The target is a mobilization protein from Hyphomicrobiales.

Target sequence: MARMSAKQRADQQVVRQKDLRDRMRDKRRPSRDDIARLLLWQIITGVSENRADRRKVLDRLRDEIVEGLERQGFDGRESEDAFEELVTKYEKGPYPFRPKRHLQKDAGGSGME

Starting nanobody, numbered sequentially along the chain: QVQLQESGGGLEQPGGSLRLSCATSGVTSRSLMLGWYRQAPGKQRELVATFIMGFITYYADFVEGRFTISRDNAKNTVYLQMNGLRPEDTAVYYCHARIRFSPGEKPRDYWGQGTQVTVSS

All structures and effects on binding described here come from computation, not from experiment.

## Step 1: position 53

The replacement of M to L at position 53, in CDR2, scores level with the starting design, which remains the reference. Leucine rests against target I43 just as methionine does, so either hydrophobic side chain appears to suit this spot. Elsewhere, binder M33 loses contact with target V47.

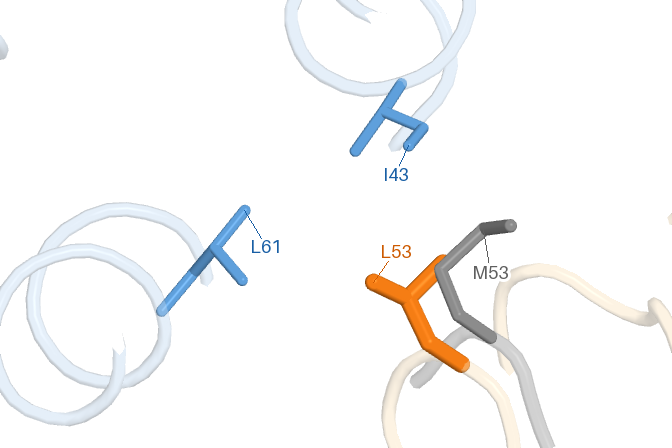
M to L at position 53, with the old side chain in gray, the new one in orange, and target I43 and L61 in blue. These views use one predicted model apiece and draw its polar contacts as dashes; a bond that most other predictions lack is treated as absent in the text.

## Step 2: positions 53 and 103

M to L at position 53 returns alongside P to V at position 103, in CDR3, and the pair scores far above the reference. L53 keeps the contact with target I43, while V103 packs against target Q42, which proline only grazes. Binder Y37 gains a hydrogen bond to target R51, and binder M33 shifts from target V47 and S48 to V57.

Since L53 alone is neutral, the gain probably comes from valine, alone or in concert with leucine. It may fit Q42 better or free the loop from proline's constraint. Both replacements are carried forward in the new reference.

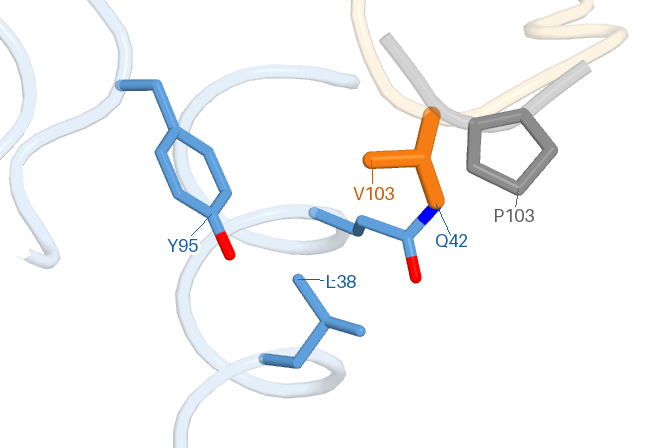
P to V at position 103, with target L38, Q42 and Y95.

## Step 3: positions 58 and 103

Y to Q at position 58, in CDR2, together with V to K at position 103 gives a far poorer predicted binder. In the reference, Y58 lies against target K56 and R60, and V103 against target Q42. The variant cannot be placed reliably on the target, so there are no new contacts to read, and neither replacement can be singled out. Both are dropped.

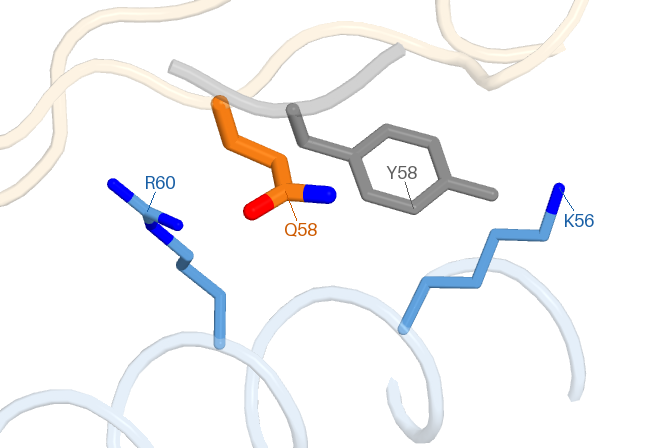
Y to Q at position 58, with target K56 and R60.

## Step 4: position 58

With Y to H at position 58, the design underperforms in silico and is not kept. Histidine still touches target K56 and R60, and binder D61 even gains a salt bridge to K56, although binder Y37 stops packing against target D53. The smaller, more polar ring may cover the long lysine and arginine side chains less well than tyrosine does.

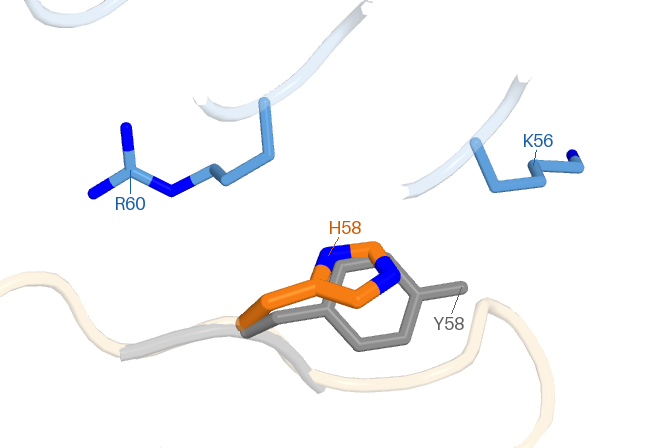
Y to H at position 58, beside target K56 and R60.

## Step 5: positions 53 and 100

Combining L to Y at position 53 with R to V at position 100, in CDR3, is predicted to destabilize the complex greatly. Y53 stays against target I43 and adds hydrogen bonds to the backbone of Q42 and I43. V100 touches target Q42 but lacks arginine's hydrogen bond to target T45, and binder I52 loses contact with target R60. The missing bond or a shift caused by the bulky ring could be responsible. The reference stands.

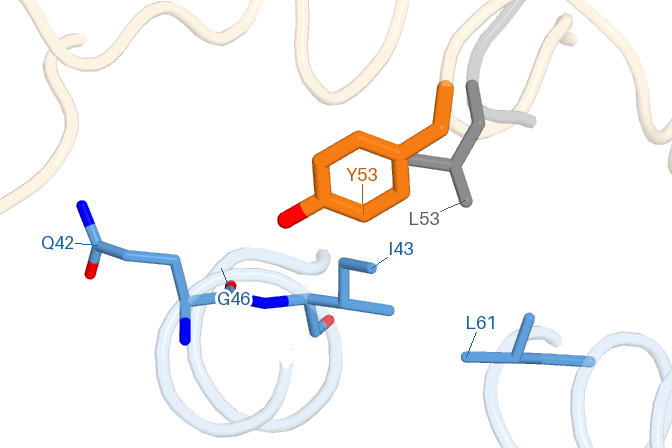
L to Y at position 53, with target Q42, I43, G46 and L61.

## Step 6: position 100

R to T at position 100 scores below the reference and is discarded. Threonine forms a hydrogen bond with target Q42 in place of arginine's bond to T45. Two other hydrogen bonds disappear, from binder Y37 to target R51 and from binder R98 to the backbone of target E49. Arginine's reach seems to matter, since a short polar side chain does not substitute for it.

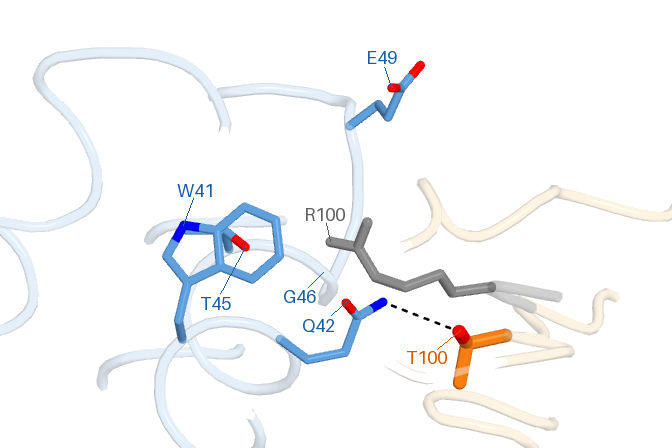
R to T at position 100, with target W41, Q42 and T45 among the residues drawn.

## Step 7: position 107

P to R at position 107, in CDR3, makes a poorer predicted binder. Proline sits against target G46, whereas arginine only brushes G46 and E49. Binder Y37 also loses its hydrogen bonds to target R51 and D53. Glycine leaves the helix backbone exposed, and a compact ring plausibly fits there better than a long charged chain. Proline stays.

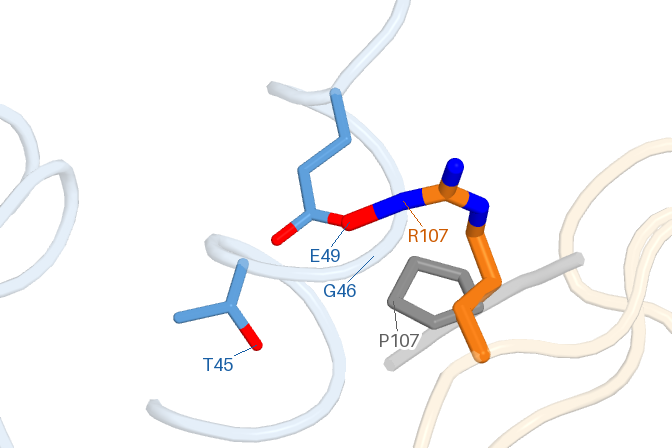
P to R at position 107, with target T45, G46 and E49.

## Step 8: position 52

The design with I to G at position 52, in CDR2, scores far below the reference. Isoleucine packs against target V57 and R60; with glycine, no dependable binding arrangement emerges. Removing the side chain probably takes away a central hydrophobic contact and may also loosen the loop. I52 is retained.

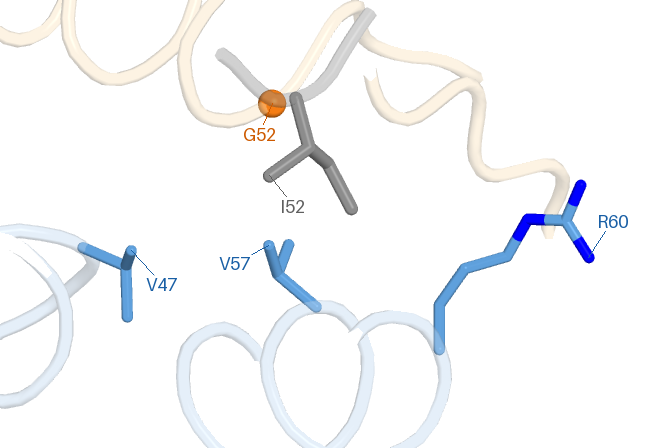
I to G at position 52, with target V47, V57 and R60.

## Step 9: positions 98 and 107

R to K at position 98 and P to S at position 107, both in CDR3, together underperform by a wide margin in silico. R98 donates hydrogen bonds to the backbone of target G46 and E49 and lies against target R51 despite their like charges. Lysine makes only glancing contacts. S107 exchanges proline's packing for hydrogen bonds to target G46 and E49.

These new bonds apparently do not make up for what is lost, though the cost cannot be divided between the replacements. Neither is kept.

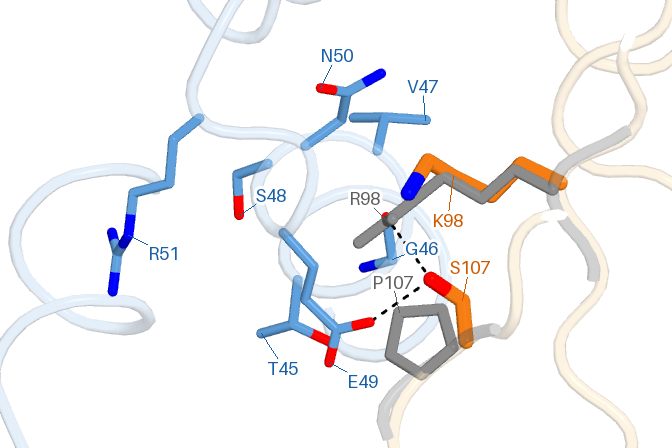
R to K at position 98 and P to S at position 107, with the target stretch from T45 to R51.

## Step 10: positions 32 and 98

L to D at position 32, in CDR1, paired with R to N at position 98 is predicted to destabilize the complex severely. Both original residues engage target G46, L32 through packing and R98 through a hydrogen bond to its backbone. The variant has no trustworthy docked structure. Burying a charge or shortening the hydrogen bond donor could each hurt, and the pair is rejected.

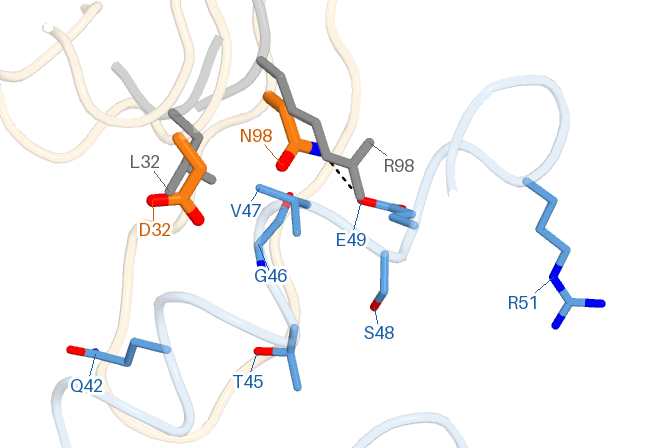
L to D at position 32 and R to N at position 98, with target residues including G46, E49 and R51.

## Step 11: positions 55 and 107

F to Y at position 55, in CDR2, plus P to L at position 107 scores below the reference. Y55 settles against target E64, which phenylalanine hardly reaches, and L107 touches target E49 as well as G46. Binder Y37 loses its packing on target D53, but both replaced positions gain contact, so the contacts do not readily explain the decline. The reference is unchanged.

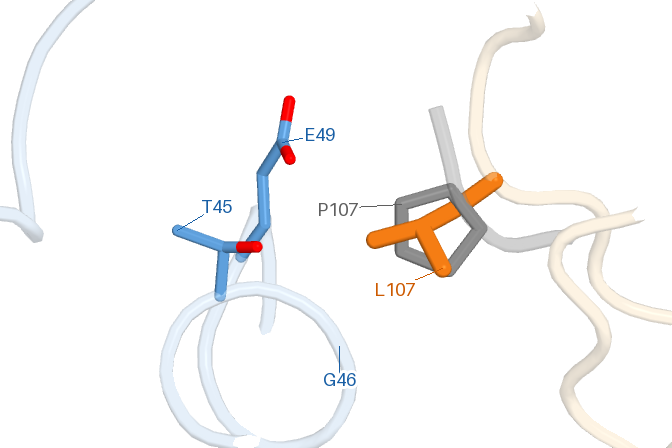
P to L at position 107, with target T45, G46 and E49.

## Step 12: positions 107 and 109

A poorer predicted binder results from P to G at position 107 with D to Q at position 109, in CDR3. Glycine gives up the packing against target G46. Glutamine loses aspartate's salt bridge to target R51 and only skims N50. Binder Y37 and R98 also lose their contacts with R51. Either a looser loop or the missing negative charge could account for this, and neither replacement is carried forward.

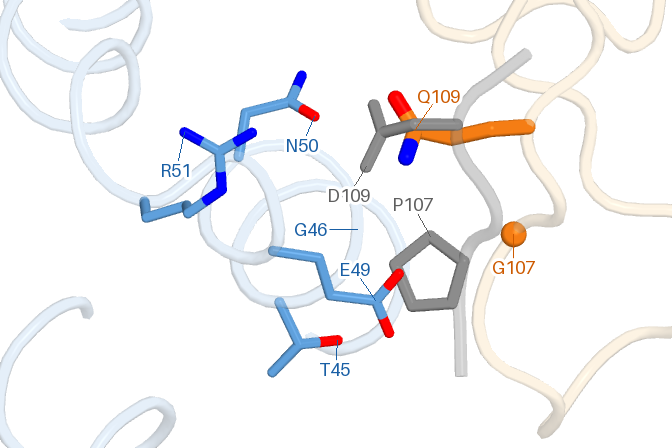
P to G at position 107 and D to Q at position 109, with target G46, E49, N50 and R51.

## Step 13: position 32

L to N at position 32 underperforms in silico, so leucine stays. Asparagine still meets target G46, but nearby contacts rearrange: binder Y37 loses its hydrogen bond to target R51, and binder R98 bonds to the backbone of target V47 instead of E49. Leucine and asparagine are similar in size, which suggests that polarity is the problem.

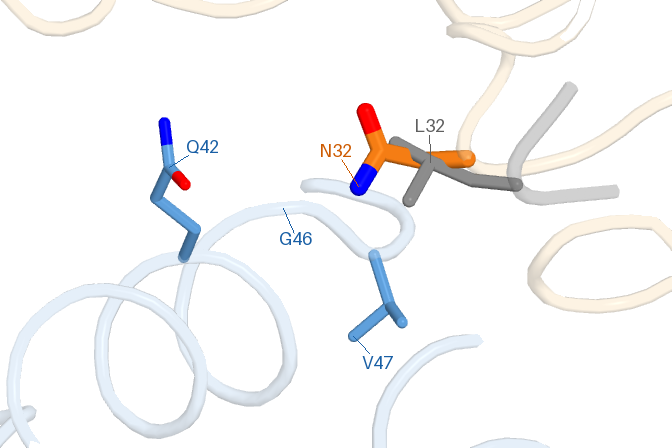
L to N at position 32, with target Q42, G46 and V47.

## Step 14: position 55

On its own, F to Y at position 55 scores about the same as the reference and is not adopted. Both rings only graze target E64, and no other contact changes. This points to leucine at position 107 as the likelier cause of the decline in step 11.

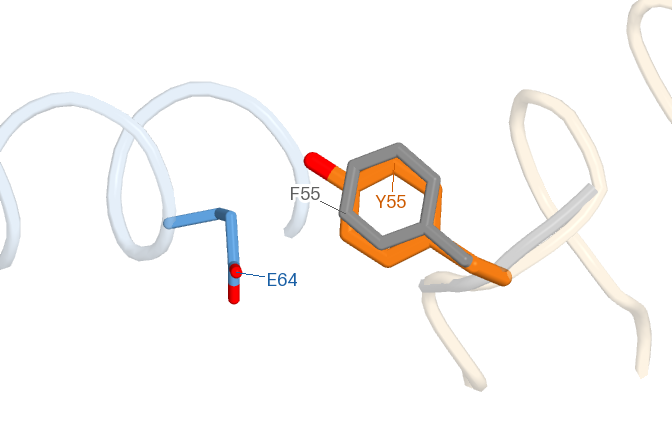
F to Y at position 55, beside target E64.

## Step 15: position 96

H to E at position 96, in CDR3, is predicted to stabilize the complex. Histidine scarcely reaches target R51, whereas glutamate forms a salt bridge with it. Binder L47 also gains contact with target D53, and binder P107 with target E49. An acid here joins binder D109 in pairing with R51 and may offset the repulsion from binder R98 nearby. This design becomes the reference.

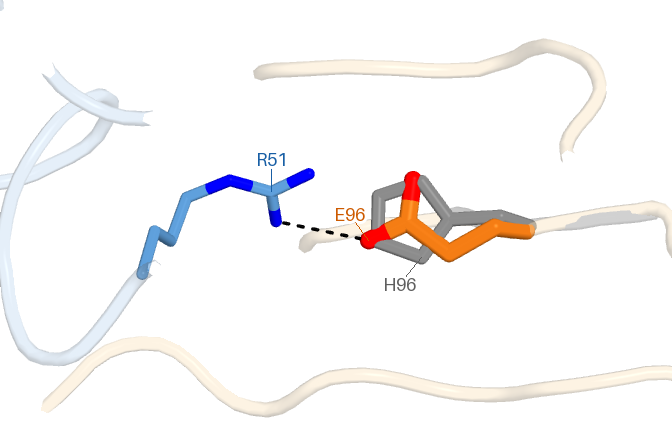
H to E at position 96, beside target R51.

## Step 16: position 58

Y to F at position 58 leaves predicted binding essentially unchanged, and the reference keeps tyrosine. Phenylalanine lies against the same target residues, K56 and R60, while binder P107 loses its contact with target E49. Taken with the histidine result, this suggests that the six-membered aromatic ring matters and the hydroxyl is dispensable.

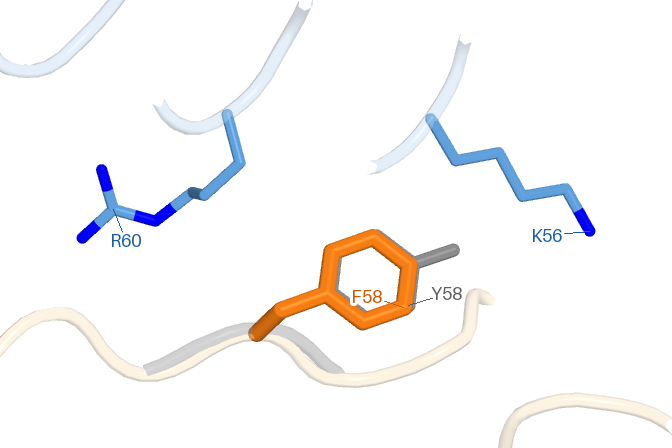
Y to F at position 58, with target K56 and R60.

## Step 17: position 32

With L to Y at position 32, the design scores on a par with the reference and does not replace it. Tyrosine keeps the contact with target G46, extends to Q42 and V47, and donates a hydrogen bond to the Q42 backbone. There appears to be room for a ring here, but the extra contacts bring no clear predicted gain.

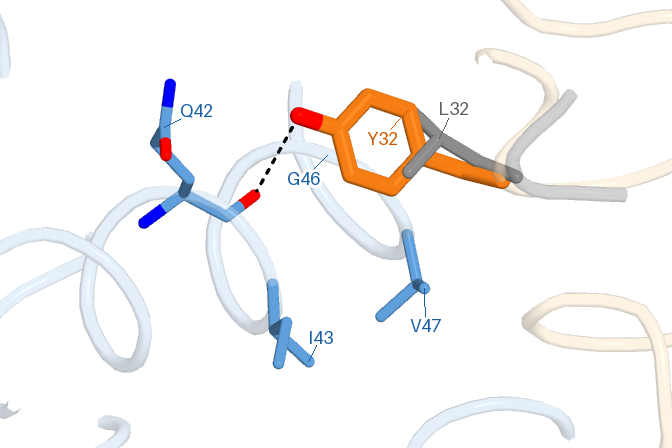
L to Y at position 32, with target Q42, I43, G46 and V47.

## Step 18: positions 32 and 52

L to E at position 32 combined with I to Y at position 52 yields a much poorer predicted binder. E32 remains against target G46. Y52 keeps target V57 but touches V47 instead of R60. Binder Y37 loses its hydrogen bonds to target R51 and D53 and bonds to R54, hinting at a displaced interface. The new charge, the larger side chain or both may be at fault, and the pair is dropped.

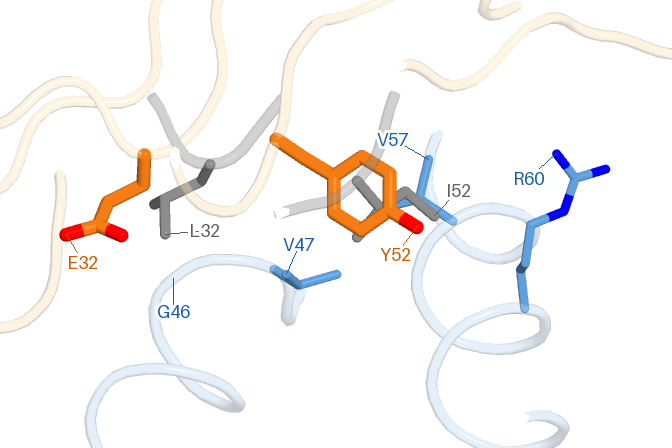
L to E at position 32 and I to Y at position 52, with target G46, V47, V57 and R60.

## Step 19: position 55

F to S at position 55 performs about as well as the reference in silico and is not kept. Phenylalanine has only a marginal contact with target E64, and serine makes no consistent contact with the target. With phenylalanine, tyrosine and serine faring alike, this position seems to contribute little.

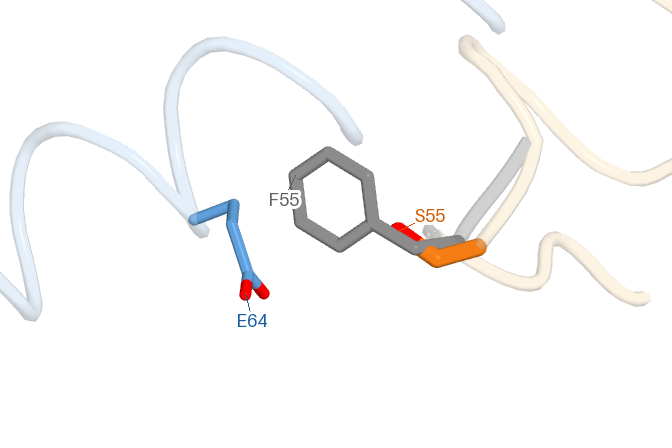
F to S at position 55, beside target E64.

## The final design

The best design is the reference set in step 15, which scores far above the starting nanobody. It carries M to L at position 53, H to E at position 96 and P to V at position 103. Its interface is predicted with moderate confidence.

Final sequence: QVQLQESGGGLEQPGGSLRLSCATSGVTSRSLMLGWYRQAPGKQRELVATFILGFITYYADFVEGRFTISRDNAKNTVYLQMNGLRPEDTAVYYCEARIRFSVGEKPRDYWGQGTQVTVSS

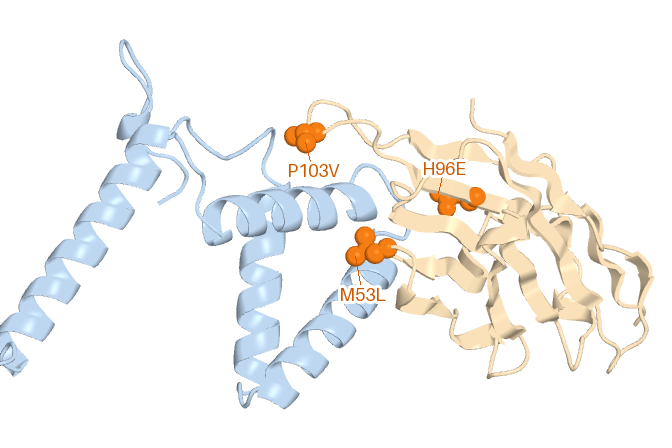
The final complex, with the target in pale blue, the binder in pale orange and the side chains that differ from the start as orange spheres.

## What this target wants from a binder

Against the target's helices, the predictions favor hydrophobic side chains: isoleucine at binder position 52 for V57 and R60, tyrosine or phenylalanine at 58 for K56 and R60, and leucine or methionine at 53 for I43. Valine at 103 appears to suit target Q42. Around target G46, they favor leucine or tyrosine at 32 and proline at 107.

For target R51, the predictions favor acidic partners, with glutamate at binder position 96 directly supported and aspartate at 109 tested only in a pair. Binder Y37 adds hydrogen bonds to target R51 and D53. Arginine at 100 reaches target T45, and arginine at 98 bonds to the target backbone at G46 and E49, though it too is replaced only in pairs.

The predictions argue against removing the side chain at 52, shortening it at 100, replacing proline at 107, or placing asparagine at 32 or histidine at 58. Acids at 32 are suspect, but appear only alongside other replacements. Position 55 is tolerant. Added hydrogen bonds are no guarantee of better predicted binding, especially when existing contacts are lost in exchange.